User: The target is a NitT/TauT family transport system ATP-binding protein from Saccharothrix.

Target sequence: MSVRVEGLAVRYGAATVLRSFDLDVRTGEILVVAGPSGCGKSTLLRAVAGLAPIAAGRIVVDGREVRGTSKDRALVFQDDGLLPWRTAQRNVELPLALQGVPRAERRARASAWLDRVGLAGFGRHLPRELSGGMRQRVQLARTLAQRPKVVLMDEPFAALDAQTRADMQRLVVEVLREAGTTTVFVTHDVDEAVLLGDRVVVLGAGEVDVRREAILAAVMA

Starting minibinder sequence: MSNLYEYDNPNLSPEAYLEKFREVIRAYILEIVKAGSPDTEKEIRNVVKATYQALKGFMSKEEFREYMKNVFSGPLAKFKSKQKIIDEVLR

Advisor: All structures and binding outcomes here are computed from models of the binder with its target, and none is measured.

User: Is the binder's Ala50 to Ser mutant predicted to bind more or less avidly than the starting design?

Advisor: About equally avidly, by prediction. Ala50, in the binder's second helix, rests against the target's Gly81 and Leu83. Serine keeps the Gly81 contact, loses Leu83 and hydrogen bonds to the backbone of the target's Leu82. The new bond may only repay the lost packing and the cost of taking a hydroxyl out of water. Alanine stays.

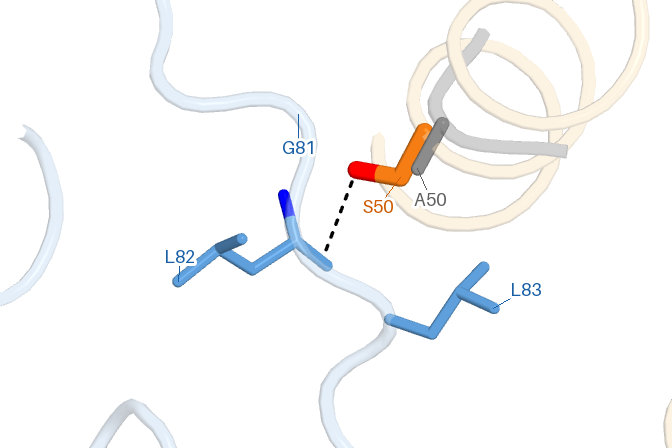
Binder Ala50 to Ser, with the old side chain in gray, the new one in orange and the target's Gly81, Leu82 and Leu83 in blue. Each close-up shows one of several predicted models, with close polar atoms joined by dashes; the description keeps to bonds found in a majority of the models.

User: Would the Thr51 to Val mutant be expected to outcompete the starting design?

Advisor: Plausibly not; they look evenly matched. Thr51, also in the second helix, only grazes the target's Leu83 and Trp85, and valine does the same. The two side chains have nearly the same branched shape, so the hydroxyl seems dispensable. The change is not kept.

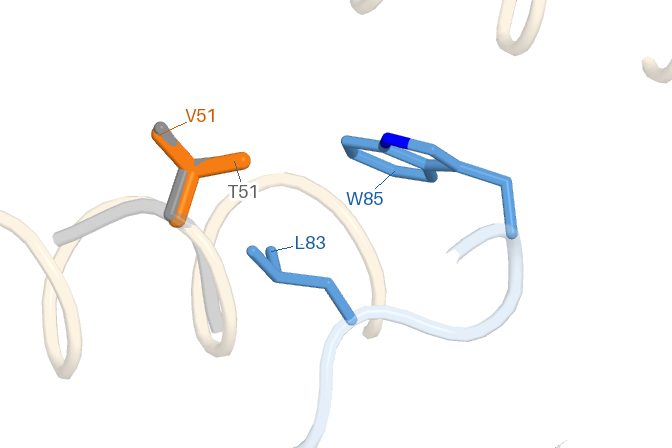
Binder Thr51 to Val, with the target's Leu83 and Trp85.

User: Does Asn9 to Asp leave the predicted affinity intact?

Advisor: Predicted affinity actually increases. Asn9 lies in the loop before the binder's first helix and makes only glancing contact with the target's Arg106, as does aspartate, so contacts don't explain the gain. A negative charge may suit this region, where the target's Arg103, Arg106 and Arg107 cluster. This mutant becomes the best design so far, and Asp9 is carried forward.

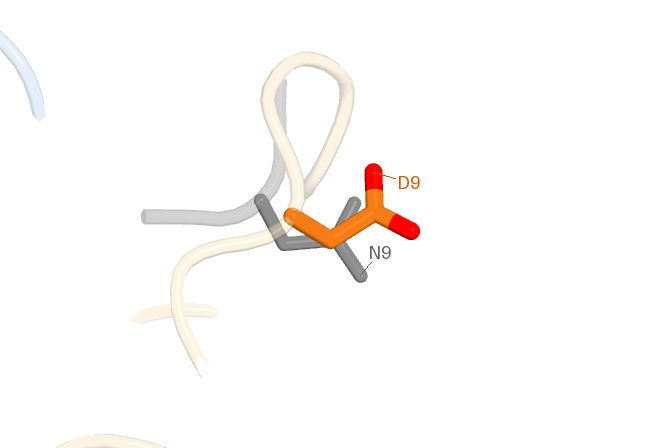
Binder Asn9 to Asp, with no target residue close enough to be drawn.

User: Up, down or flat: how does Leu55 to Met affect predicted binding?

Advisor: Down. Leu55, at the end of the second helix, just brushes the target's Leu98, and so does methionine. Elsewhere, the binder's Phe21 picks up a contact with the target's Arg86. None of this accounts for the drop, though flexible methionine may support the binder's own packing less well than leucine. Leucine stays.

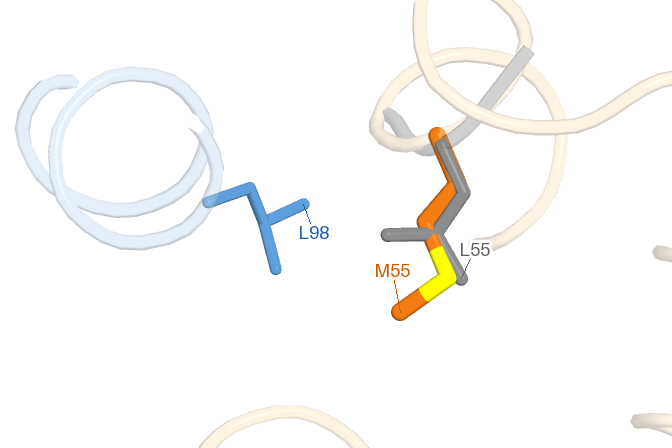
Binder Leu55 to Met, with the target's Leu98.

User: Is the Thr51 to Gly mutant predicted to bind more or less avidly than the best design so far?

Advisor: Less avidly, in the prediction. Glycine remains faintly in touch with the target's Leu83 but loses threonine's light contact with Trp85, while the binder's Tyr17 gains one with the target's Leu98. Since valine is tolerated here, the likely trouble is having no side chain, which can leave a gap and loosen the helix. Threonine stays.

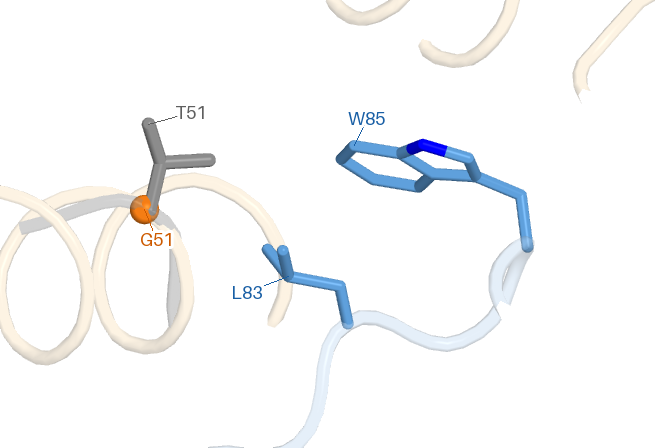
Binder Thr51 to Gly, with the target's Leu83 and Trp85.

User: With Asp9 now in place, would Ala50 to Ser be expected to outcompete the best design so far?

Advisor: Plausibly not; the two look level. In this background alanine lies against the target's Gly81, while serine touches both Gly81 and Leu83 and again bonds to the Leu82 backbone. Even the extra packing brings no predicted advantage, so either small residue appears to fit. Alanine stays.

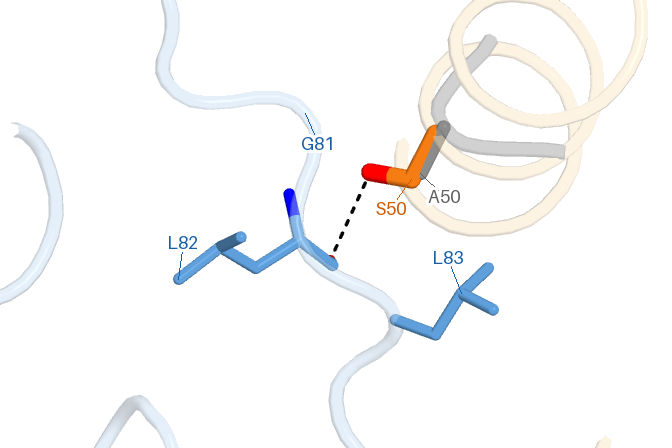
Binder Ala50 to Ser, with the target's Gly81, Leu82 and Leu83.

User: Does Gln53 to Arg preserve the modelled affinity?

Advisor: Yes, modelled affinity is intact. Gln53, in the second helix, leans on the target's Phe77. Arginine keeps that contact and adds a salt bridge to the target's Asp79 and a hydrogen bond to its backbone. The binder's Glu6 also gains packing against the target's Arg90. Charge pairs must compete with water, which may be why these additions yield no net gain. Glutamine stays.

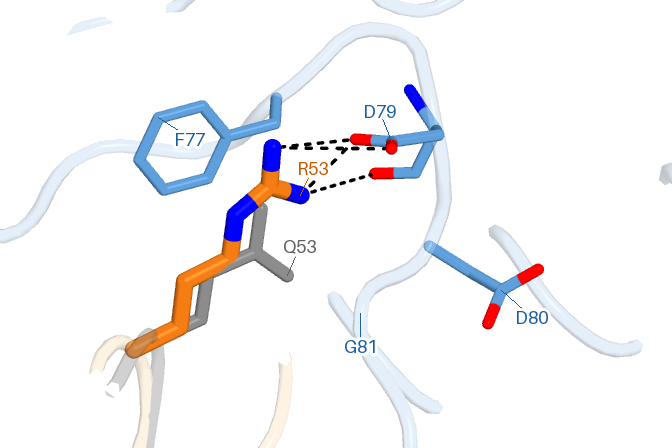
Binder Gln53 to Arg, with the target's Phe77, Asp79, Asp80 and Gly81.

User: Up, down or flat: what is the prediction for Tyr5 to Glu?

Advisor: Flat. Tyr5, in the binder's opening loop, sits against the target's Trp85. Glutamate instead lies along the target's Arg90 and forms a salt bridge with it. An aromatic contact is apparently traded for a charged one of similar worth. Tyrosine stays.

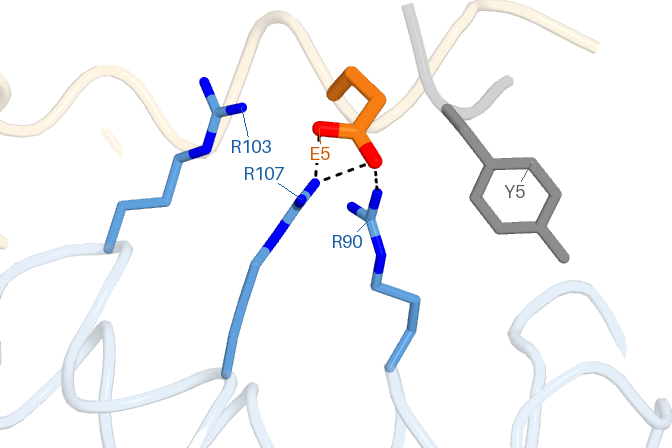
Binder Tyr5 to Glu, with the old binder laid onto the new pose and the target's Arg90, Arg103 and Arg107 drawn.

User: Is the Tyr28 to Glu mutant predicted to bind more or less avidly than the best design so far?

Advisor: Far less avidly, by prediction. Tyr28, in the first helix, covers the target's Pro84 and Trp85. Glutamate still reaches Trp85 but loses Pro84. Those rings offer a nonpolar surface that suits an aromatic partner, and the change probably both uncovers it and sets an unpaired charge beside it. Tyrosine stays.

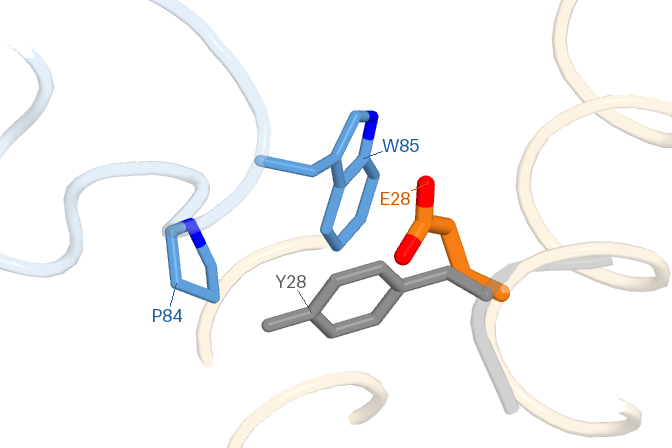
Binder Tyr28 to Glu, with the target's Pro84 and Trp85.

User: Would the Leu18 to Glu mutant be expected to outcompete the best design so far?

Advisor: No, plausibly it would lose by a wide margin. Leu18, in the first helix, meets the target's Leu98. Glutamate touches the same residue, and the binder's Asp8 gains a backbone hydrogen bond to the target's Arg103. Touching is evidently not enough: a carboxylate pressed against leucine probably sheds water and gets nothing in return. Leucine stays.

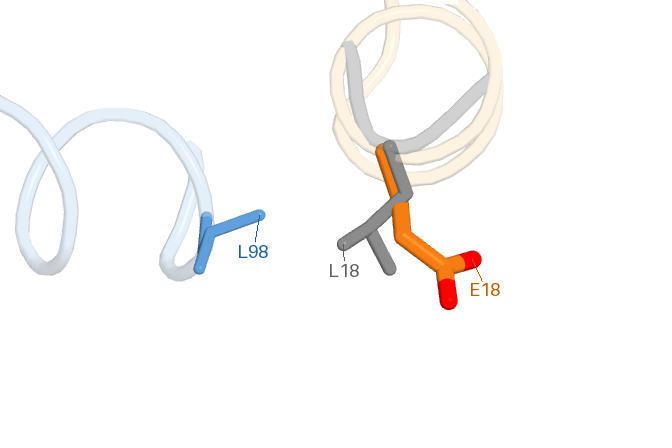
Binder Leu18 to Glu, with the target's Leu98.

User: Does Arg91 to Lys leave the predicted affinity intact?

Advisor: Yes, it is predicted to hold. This is the binder's last residue, and neither side chain makes lasting contact with the target. The positive charge is also conserved, so little differs at the interface. Arginine stays.

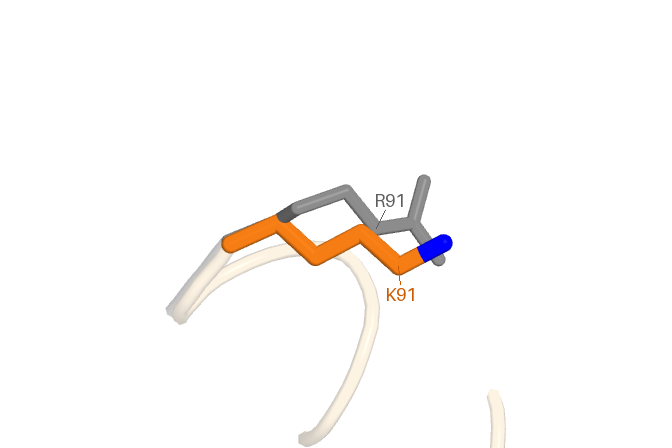
Binder Arg91 to Lys, with no target residue near enough to be drawn.

User: Up, down or flat: how does Gln53 to Met affect computed binding?

Advisor: Flat. Methionine keeps glutamine's contact with the target's Phe77 and adds one with Gly81. Glutamine, arginine and methionine all fare alike here, which suggests that a long side chain lying against Phe77 suffices, whatever its tip. Glutamine stays.

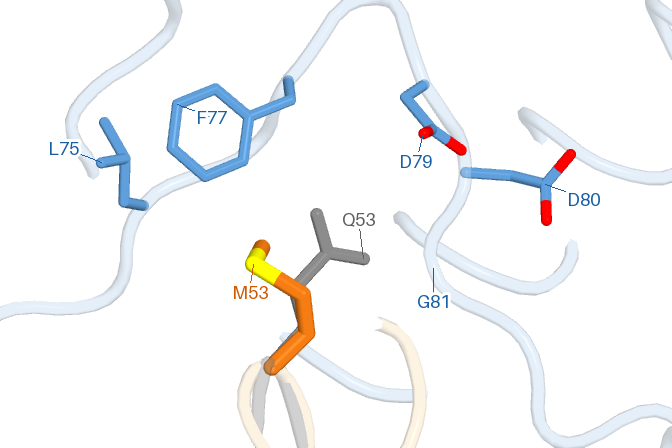
Binder Gln53 to Met, with the target's Leu75, Phe77, Asp79, Asp80 and Gly81.

User: Is the Lys56 to Phe mutant predicted to bind more or less avidly than the best design so far?

Advisor: More avidly, in the prediction. Lys56, in the loop after the second helix, touches the target's Leu51 and makes a backbone hydrogen bond to its Thr69. Phenylalanine gives up that bond but nestles against the target's Leu51, Thr69, Leu75 and Phe77, a largely hydrophobic patch that likely suits a ring better than a charged chain. Nearby, the binder's Gln53, Ala54 and Phe58 gain contacts with the target's Gly81, Leu83 and Gln146, respectively. This is now the best design so far, and Phe56 is carried forward alongside Asp9.

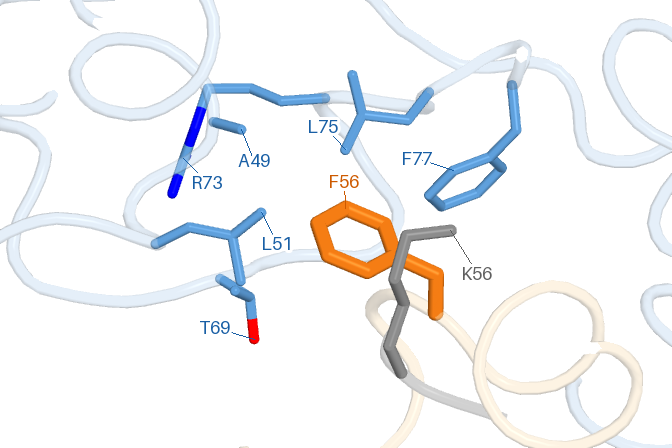
Binder Lys56 to Phe, with the target's Ala49, Leu51, Thr69, Arg73, Leu75 and Phe77.

User: Would the Tyr17 to Asp mutant be expected to outcompete the best design so far?

Advisor: No, plausibly it would lose. Tyr17, in the first helix, lies across the target's Leu94 and Ala97 and hydrogen bonds to its Arg86. Aspartate hardly reaches even Ala97, and the binder's Pro14 also loses contact with the target's Gly100. Despite the arginines nearby, a short acid seems unable to replace tyrosine's reach and packing. Tyrosine stays.

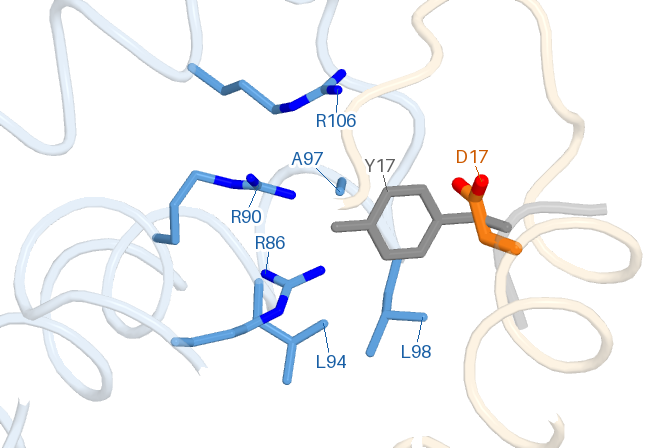
Binder Tyr17 to Asp, with the target's Arg86, Arg90, Leu94, Ala97, Leu98 and Arg106.

User: Does Val24 to Gln preserve the modelled affinity?

Advisor: Yes, modelled affinity is about the same. Val24, in the first helix, sits against the target's Trp85. Glutamine maintains that contact and adds hydrogen bonds to the target's Trp85 and Arg86. These may just offset the cost of fixing a flexible polar side chain in place. Valine stays.

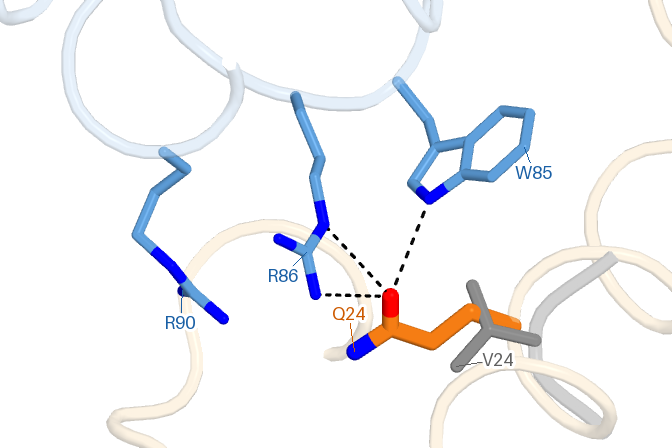
Binder Val24 to Gln, with the target's Trp85, Arg86 and Arg90.

User: Which design is best overall?

Advisor: The one carrying Asn9 to Asp and Lys56 to Phe. It is predicted to bind far better than the starting design, and its interface is modelled with confidence.

Final sequence: MSNLYEYDDPNLSPEAYLEKFREVIRAYILEIVKAGSPDTEKEIRNVVKATYQALFGFMSKEEFREYMKNVFSGPLAKFKSKQKIIDEVLR

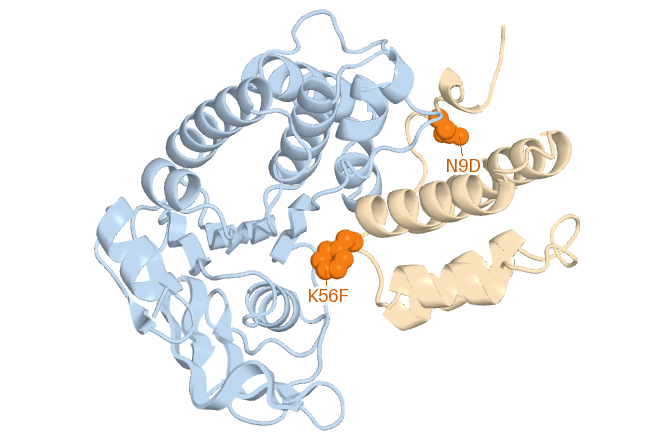
The whole final complex, with the target in pale blue, the binder in pale orange and the side chains that differ from the start as orange spheres.

User: What does this target want from a binder?

Advisor: The predictions chiefly favor covering its hydrophobic surfaces. That means an aromatic residue at binder position 28 for the target's Pro84 and Trp85, leucine at 18 for its Leu98, tyrosine at 17 for its Leu94, Ala97 and Arg86, and phenylalanine at 56 for its Leu51, Leu75 and Phe77. The binder's Phe21, Ile25, Val47 and Phe58 also pack into the modelled interface, though no mutant tests them.

Near the target's arginine cluster, the predictions favor acidic residues. In the final model, the binder's Asp8 forms salt bridges with the target's Arg103 and Arg107, and Asp9 makes a backbone hydrogen bond to its Arg106.

Binder positions 5, 24, 50, 53 and 91 tolerate the changes tried, but added hydrogen bonds or salt bridges at the first four bring no predicted gain. The predictions favor keeping leucine over methionine at 55, avoiding glycine at 51 and keeping acidic side chains out of position 17 and, above all, positions 18 and 28.